Scientist: The target is a putative Fis-like DNA-binding protein from Cellvibrionales: MRGEIGSVTTNTKGALKTAAEDAIRQFIETLDGEETSEFYNLVLAEVEEPLLRVVMEYTANNQSRAAAMLGLNRGTLRKKLRQYNLL

The starting nanobody, numbered sequentially along the chain, is: QVQLAESGGGLVQAGGSLRLSCAASGRTDSIVREGWFRQAPGKERDFVAGIIIAIGLTYYADSVKGRFTITRDNYKNTLYLQMDSLKPEDTAVYYCKGIFYDSSISRYQKVWGQGTLVTVSS

Co-folded model of the target and the binder:
């Protein structure tokens, strides 16, 4: 099985992890000496917005179902939705 | 696809204030991050301040914290840098920078403005 080859690649990550890693590498290429103390928040915002958008679509805009699916309480979900203008 | 144009530079005495603007045009809805950089004569270009547009998060180089404020008018697609308590060492050409997503090649790209000169006299 995969134990032998390096294919290692072994890229045991799924498509989502691979796409996220590629996007993060692109972001790093654009820094040009920008302070990176906020990079965590940058990456989270770029991922969190599409996550919320897709889950709201999947749940037909049912905030209770979306919150349950995401593992968030409804107040937290509403705050994030408002932050991204998804309400 | 995106163009940036700075304005508002000029000559000001130490302790004074100045406000820079950076107007974005083109596919402005694709811009995800913007910032200000500056380059003093003979020096490398240094980071000044940035903003993550989706969440309005701002961040600053230590040398300007408390004196400079970055803001963005999302309806006009215009970035601002309010510079207060200016010092001679703030003299530089100030550039705005944008990071946008180019869907035609599925990559983030950067764009720079042409720069605006700020001179702070003592």

Colleague: All structures and effects on binding here are a model's predictions, not measurements.

Scientist: The binder's Ala54, in CDR2, grazes the target's Glu49, Gln83 and Tyr84. Which way does affinity move with p.Ala54Ser?

Colleague: Nowhere much, in the prediction, so the starting design stays. Serine skims the same residues, probably too lightly for its hydroxyl to matter.

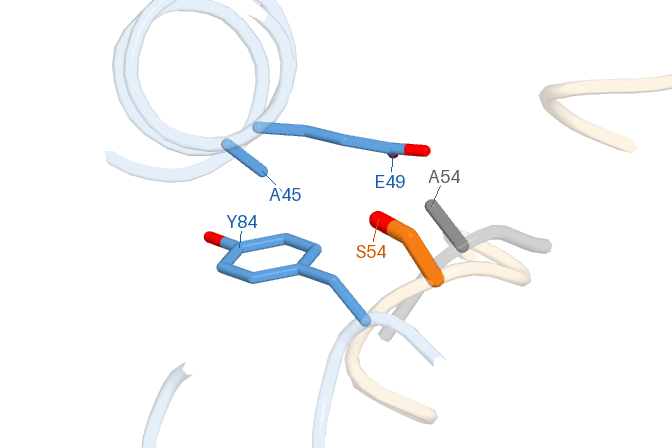
p.Ala54Ser near the target's Ala45, Glu49 and Tyr84, with the old side chain gray, the new one orange and target residues blue. Each close-up shows one of several predicted models, with close polar atoms joined by dashes; the discussion ignores those that don't recur across predictions.

Scientist: Arg33 in CDR1 hydrogen-bonds to the target's Thr30, forms a salt bridge with Glu34 and rests against Leu42. What is the net effect of p.Arg33Glu?

Colleague: A predicted gain, making this the best design so far. Glutamate keeps only the Leu42 contact, while the binder's Ile52, Lys97 and Ile99 gain contacts with the target's Asn41, Glu34 and Phe27, respectively. Other contacts with Glu34 and Glu35 disappear, so the gain has no clear explanation.

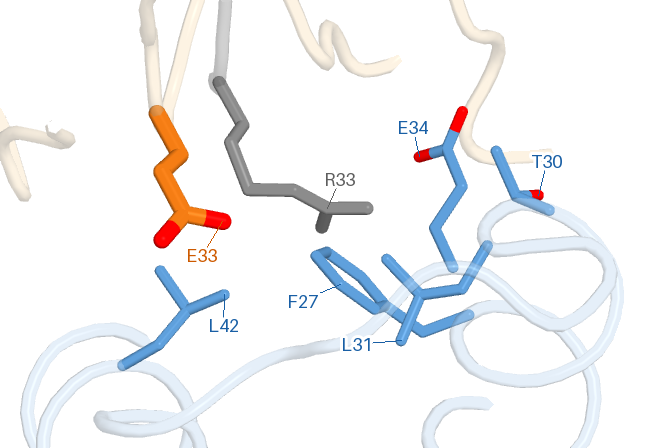
p.Arg33Glu with the target's Phe27, Thr30, Leu31, Glu34 and Leu42.

Scientist: On the target, our Val32 touches Leu42 and Glu46, Ala54 touches Tyr84, and Ile55 touches Gln83 and Tyr84. Our Tyr108, in CDR3, meets Phe27 and hydrogen-bonds to Glu46 and, through its backbone, to Gln26 and Thr30. Would p.Val32Leu/p.Ala54Arg/p.Ile55Val/p.Tyr108Phe bind less well?

Colleague: Yes, less well, the model says. Arg54 forms salt bridges with the target's Glu46 and Glu49, but Leu32 loses Leu42, and Phe108 lacks the hydroxyl to bond with Glu46. Those losses may outweigh the new charge pairs, though no single substitution can be blamed.

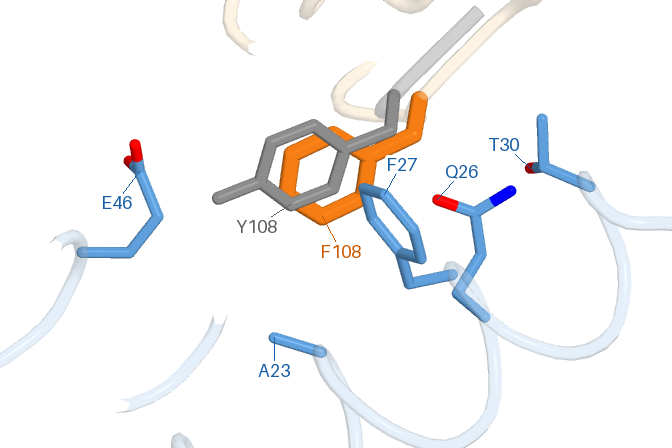
p.Tyr108Phe with the target's Ala23, Gln26, Phe27, Thr30 and Glu46.

Scientist: Does p.Glu33Val/p.Leu57Phe/p.Arg107Pro/p.Tyr108Arg help or hurt? Besides Glu33 and Tyr108, it replaces Leu57, which lies against the target's Glu38 and Asn41, and Arg107, which touches Gln26 and pairs with Glu29.

Colleague: It hurts predicted binding badly, and the model cannot place the binder reliably. Proline removes a charge and constrains the CDR3 backbone while the neighbouring ring is lost, which could unsettle that loop.

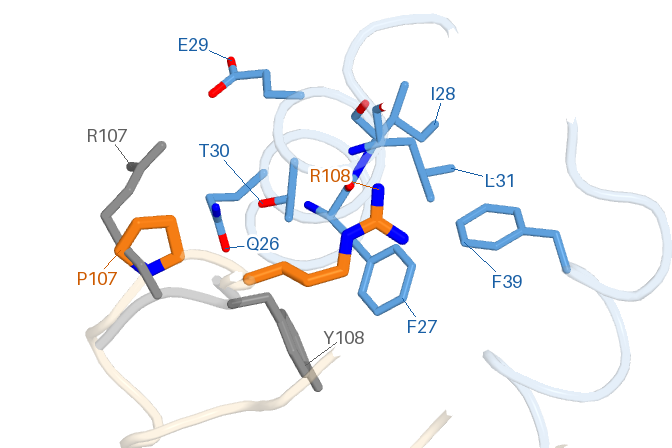
p.Tyr108Arg/p.Arg107Pro laid onto the earlier design's pose, with the target's Gln26 through Leu31 and Phe39.

Scientist: Tyr59 in CDR2 leans on the target's Glu38. How does predicted affinity change with p.Tyr59Thr?

Colleague: It falls. Threonine only brushes the target's Ser37 and Glu38, and our Lys97 and Lys110 each lose a contact. The shorter side chain probably cannot cover the surface the ring does.

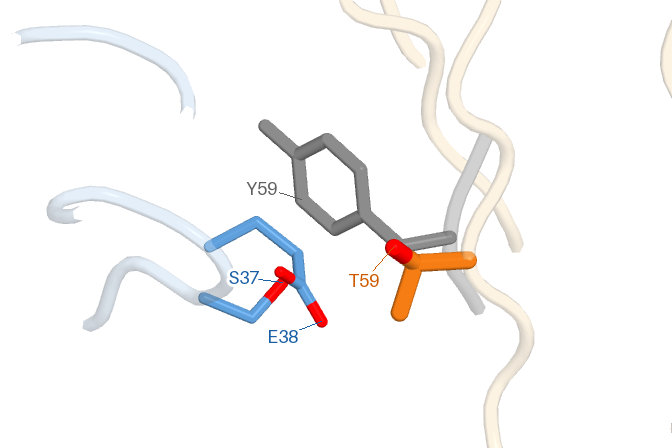
p.Tyr59Thr with the target's Ser37 and Glu38.

Scientist: Take Leu57, Tyr59 and Tyr108 together, along with our Gln109, which hardly reaches the target's Thr30. Does p.Leu57Val/p.Tyr59Phe/p.Tyr108Met/p.Gln109Leu favour binding or disfavour it?

Colleague: It strongly disfavours it in the prediction, leaving no trustworthy arrangement of the complex. Altering contacts in both CDR2 and CDR3 may remove too much support at once.

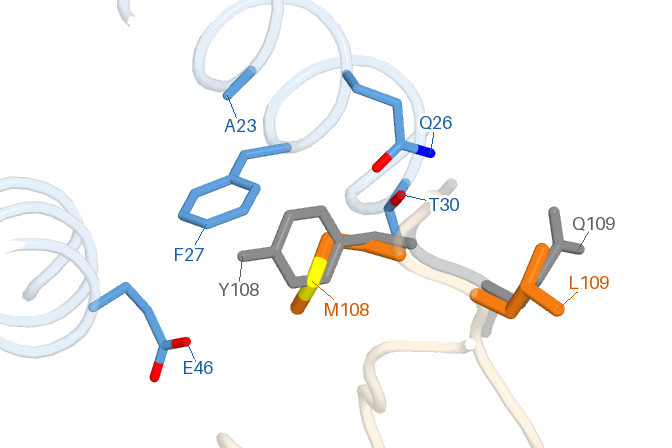
p.Tyr108Met/p.Gln109Leu with the target's Ala23, Gln26, Phe27, Thr30 and Glu46.

Scientist: Our Ile52 sits against the target's Asn41 and Leu42, Glu33 against Leu42, Ile55 against Gln83 and Tyr84, and Tyr59 against Glu38. Where does affinity go with p.Glu33Asp/p.Ile52Ser/p.Ile55Thr/p.Tyr59Leu?

Colleague: Sharply downward, as computed, again without a dependable pose. Both isoleucines become smaller and polar, plausibly costing hydrophobic packing on the target's helices, but the other substitutions may contribute.

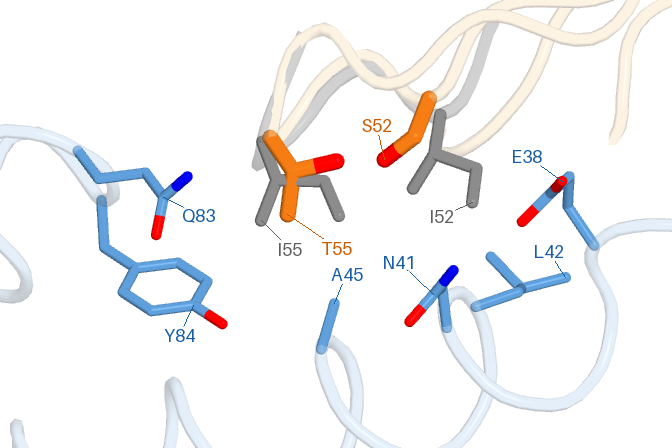
p.Ile55Thr/p.Ile52Ser laid onto the earlier design's pose, with the target's Glu38, Asn41, Leu42, Ala45, Gln83 and Tyr84.

Scientist: Back at Tyr59 and its contact with the target's Glu38, what is the net result of p.Tyr59Ser?

Colleague: A net loss in predicted binding. Serine hydrogen-bonds to the target's Ser37 but gives up Glu38. Together with the threonine result, this suggests that a small hydroxyl side chain cannot replace the ring.

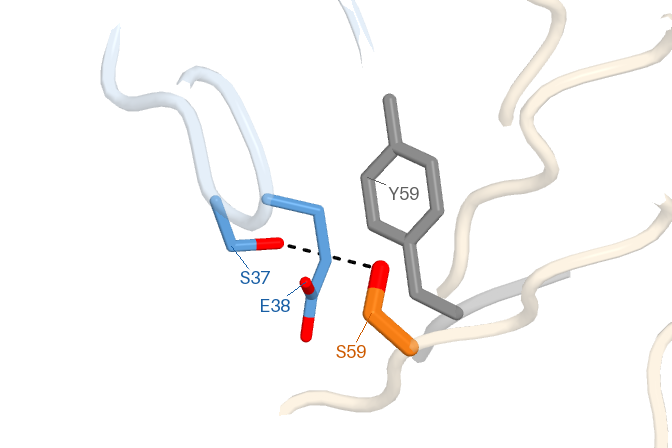
p.Tyr59Ser with the target's Ser37 and Glu38.

Scientist: Lys97 in CDR3 lies against the target's Glu34 and forms a salt bridge with it. Would p.Lys97Asn bind less well than the best design so far?

Colleague: Yes, it is expected to. Asparagine makes no lasting contact with the target, and seems to lack both the reach and the charge for this acidic loop.

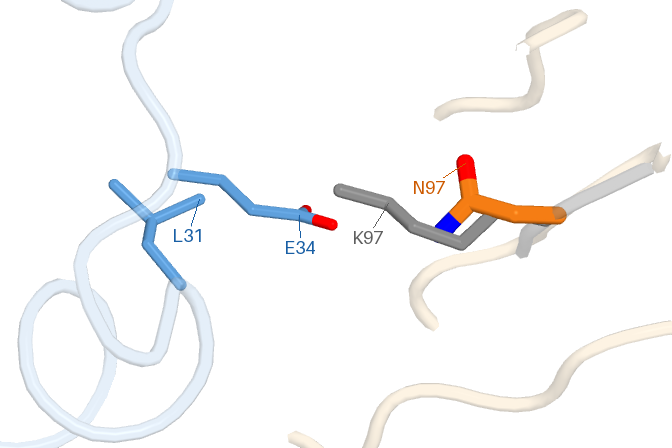
p.Lys97Asn with the target's Leu31 and Glu34.

Scientist: Our Ala54 rests on the target's Tyr84. Does p.Ala54His help or hurt?

Colleague: Neither, by the prediction, so it is not kept. Histidine touches the same tyrosine and nothing more, suggesting there is spare room here.

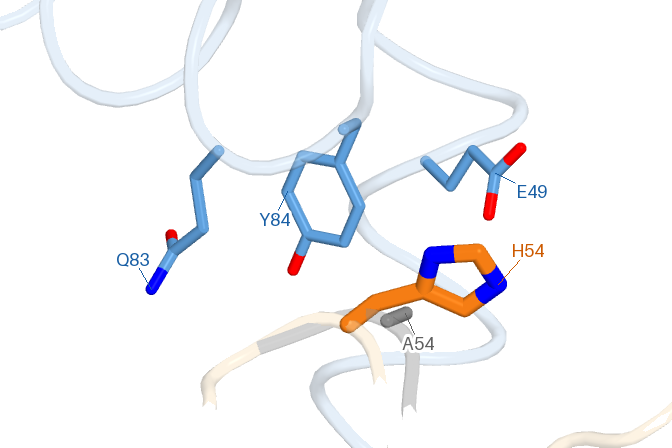
p.Ala54His with the target's Glu49, Gln83 and Tyr84.

Scientist: Next door, Ile55 nestles against the target's Gln83 and Tyr84. What happens to predicted affinity with p.Ile55His?

Colleague: It drops. Histidine touches the target's Ala45 and leaves both former partners. A branched hydrocarbon probably fits this patch better than a flat, polar ring.

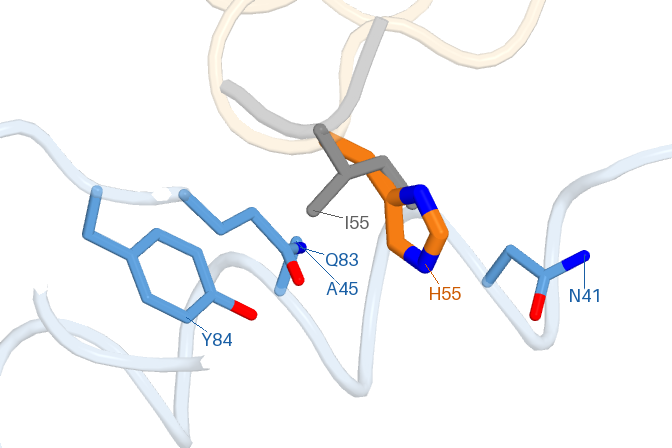
p.Ile55His with the target's Asn41, Ala45, Gln83 and Tyr84.

Scientist: Returning to Lys97, paired with the target's Glu34, is p.Lys97Arg favourable for binding or unfavourable?

Colleague: Favourable in the model, and it joins Glu33 in the best design so far. Arginine keeps the salt bridge, while our Val32 gains the target's Phe27, and our Tyr108 and Lys110 settle against Thr30. Its broader charged group may seat the binder better.

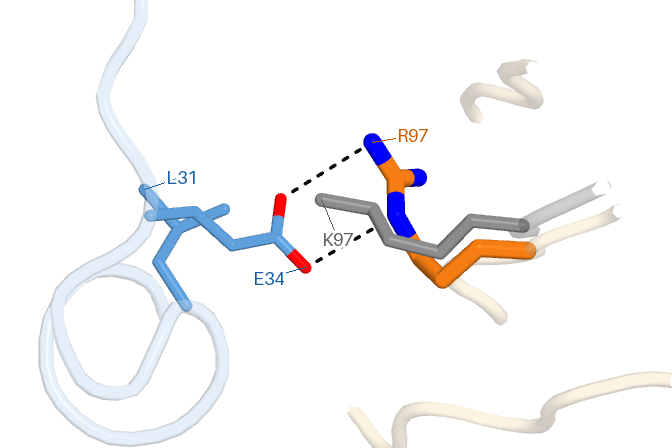
p.Lys97Arg with the target's Leu31 and Glu34.

Scientist: With Arg97 now holding the target's Glu34, which direction does affinity take with p.Arg97Gly?

Colleague: Steeply down, in the prediction. Glycine has no steady hold on the target, and our Val32 loses Phe27. Lysine, arginine, asparagine and glycine together point to a need for a long, positive side chain.

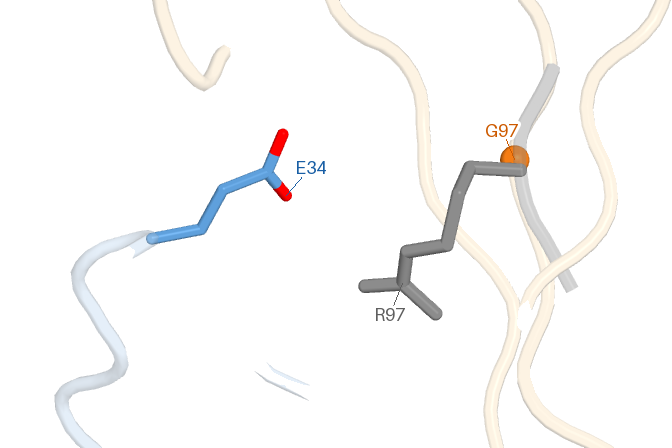
p.Arg97Gly with the target's Glu34.

Scientist: Our Lys110 now touches the target's Thr30, bonds to the Leu31 backbone and pairs with Glu34. Our Ile52 still meets Asn41 and Leu42, and Arg107 and Tyr108 grip the helix around Gln26. What is the overall effect of p.Ile52Lys/p.Arg107Pro/p.Tyr108Leu/p.Lys110Val?

Colleague: A large predicted loss, with no credible docking. A charge beside the target's Leu42 or a disrupted CDR3 could be responsible. Every design replacing Tyr108 so far fares worse, though always with other substitutions present.

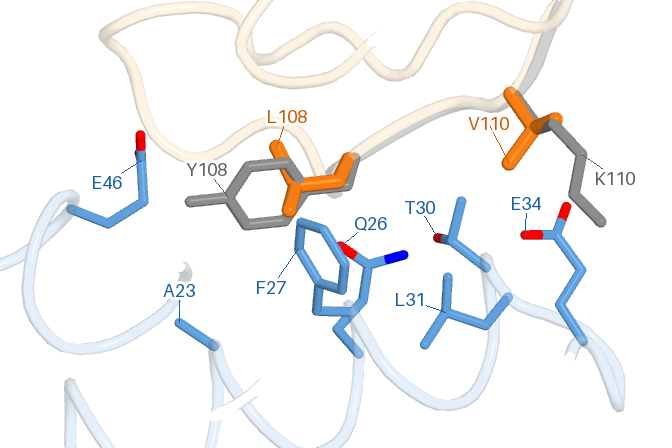
p.Tyr108Leu/p.Lys110Val laid onto the earlier design's pose, with the target's Ala23, Gln26, Phe27, Thr30, Leu31, Glu34 and Glu46.

Scientist: Ala54 still touches the target's Tyr84. With Glu33 and Arg97 in our binder, would p.Ala54Ser weaken binding?

Colleague: No, it is predicted to bind about as well, and the best design so far stands. Serine keeps the Tyr84 contact, so this position again looks tolerant.

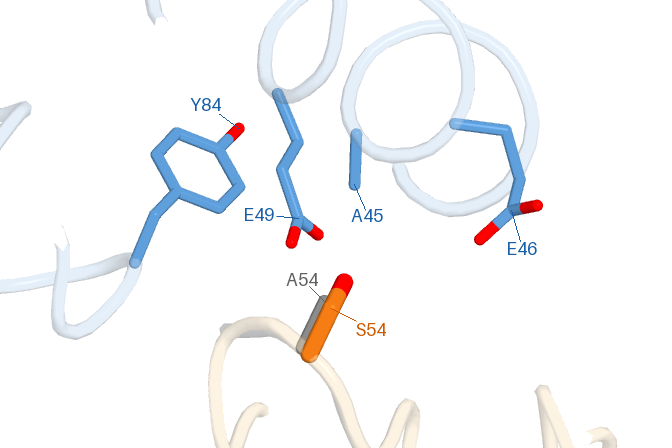
p.Ala54Ser with the target's Ala45, Glu46, Glu49 and Tyr84.

Scientist: Our Glu33 now only skims the target's Leu42. Our Ala54 touches Tyr84, Leu57 touches Glu38 and Asn41, and Lys110 touches Thr30, Leu31 and Glu34. Does p.Glu33Arg/p.Ala54Ser/p.Leu57Asn/p.Lys110Ala help or hurt?

Colleague: It helps predicted binding, and all four substitutions enter the best design so far. Arg33 again bonds to the target's Thr30 and pairs with Glu34, and Asn57 hydrogen-bonds to Glu38. Ser54 makes only glancing contacts, and Ala110 no steady ones. Arg33 may take over from Lys110 at Glu34, which would make the preferred residue at 33 depend on its neighbours, but this design cannot apportion the credit.

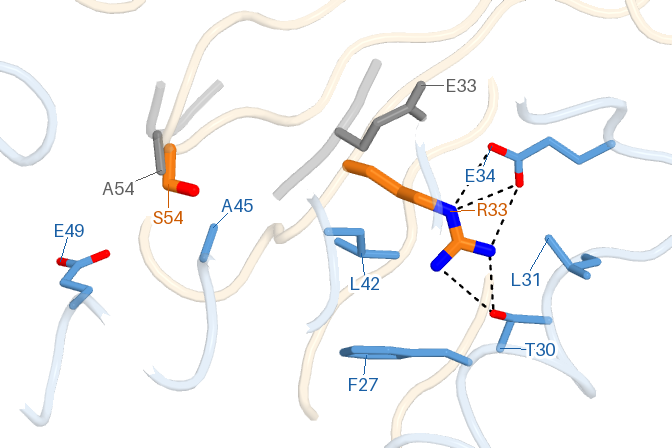
p.Glu33Arg/p.Ala54Ser with the target's Phe27, Thr30, Leu31, Glu34, Leu42, Ala45 and Glu49.

Scientist: Ile99 in CDR3 sits on the target's Thr30. How does predicted affinity respond to p.Ile99Trp?

Colleague: It declines. Tryptophan hydrogen-bonds to Thr30 and reaches the target's Glu34, but our Arg97 switches its salt bridge from Glu34 to Asp32, and our Arg33 stops packing against Glu34. The bulky ring appears to crowd the arginines.

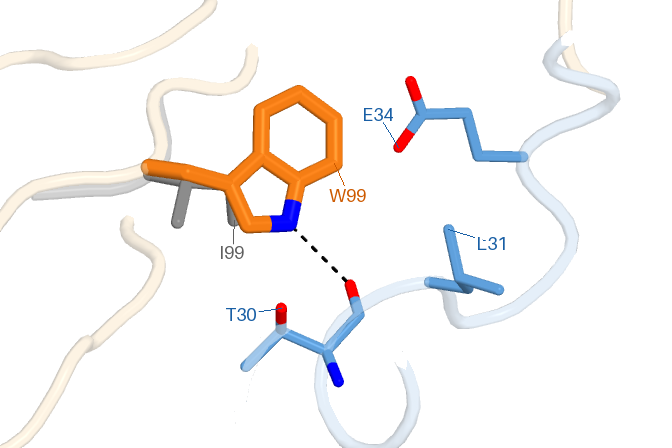
p.Ile99Trp with the target's Thr30, Leu31 and Glu34.

Scientist: Our Asn57 touches and hydrogen-bonds to the target's Glu38. Does p.Asn57Leu favour binding or disfavour it?

Colleague: The model disfavours it. Leucine still touches Glu38 but cannot donate a hydrogen bond. This isolated reversal suggests that asparagine contributes to the earlier combined gain.

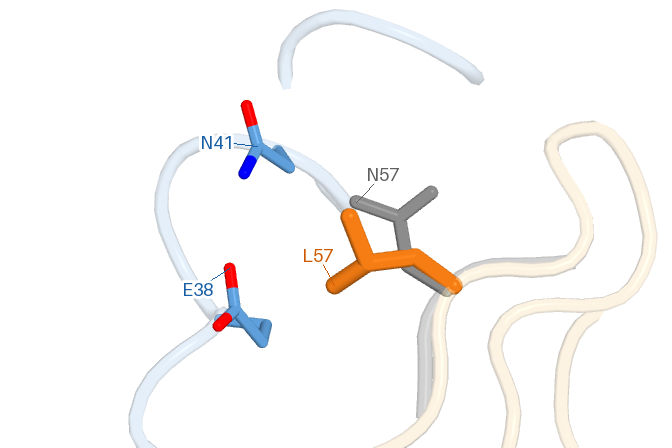
p.Asn57Leu with the target's Glu38 and Asn41.

Scientist: Which design is best overall?

Colleague: The one carrying p.Ala54Ser/p.Leu57Asn/p.Lys97Arg/p.Lys110Ala, with the original Arg33 restored. It is predicted to bind far better than the start, with a confidently modelled interface: QVQLAESGGGLVQAGGSLRLSCAASGRTDSIVREGWFRQAPGKERDFVAGIIISIGNTYYADSVKGRFTITRDNYKNTLYLQMDSLKPEDTAVYYCRGIFYDSSISRYQAVWGQGTLVTVSS

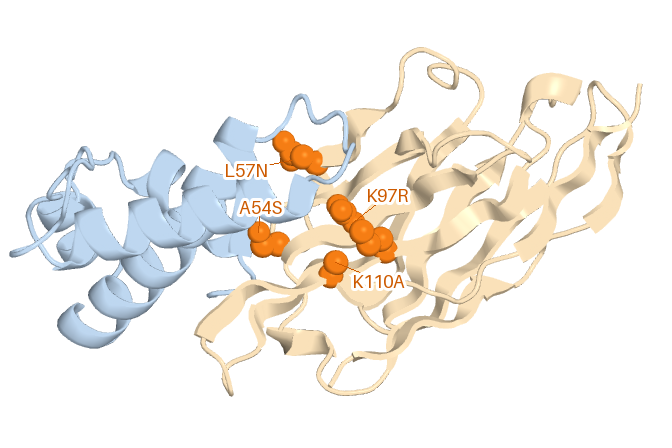
The final complex, with the target pale blue, the binder pale orange and side chains that differ from the start as orange spheres.

Scientist: So what does this target want from a binder?

Colleague: The predictions favour a long positive side chain at binder position 97, preferably arginine, pairing with the target's Glu34 and bonding to the Thr30 and Leu31 backbone. Arg33 shares Glu34 in the final design, although glutamate is preferred there in the starting background. Our framework Phe37 and Phe47 also cover this acidic loop.

In CDR2, they favour a hydrogen-bond donor, Asn57, and a large ring, Tyr59, against the target's Glu38, plus hydrophobic Ile55 against Gln83 and Tyr84. Position 54 accepts alanine, serine or histidine. Our Ile52 on the target's Leu42, Arg107 on Glu29, and Tyr108 on Gln26 and Phe27 look worth keeping, though none is changed alone.

The predictions argue against short, uncharged residues at 97, small ones at 59, histidine at 55 and tryptophan at 99, where new contacts seem to cost the binder its hold on Glu34.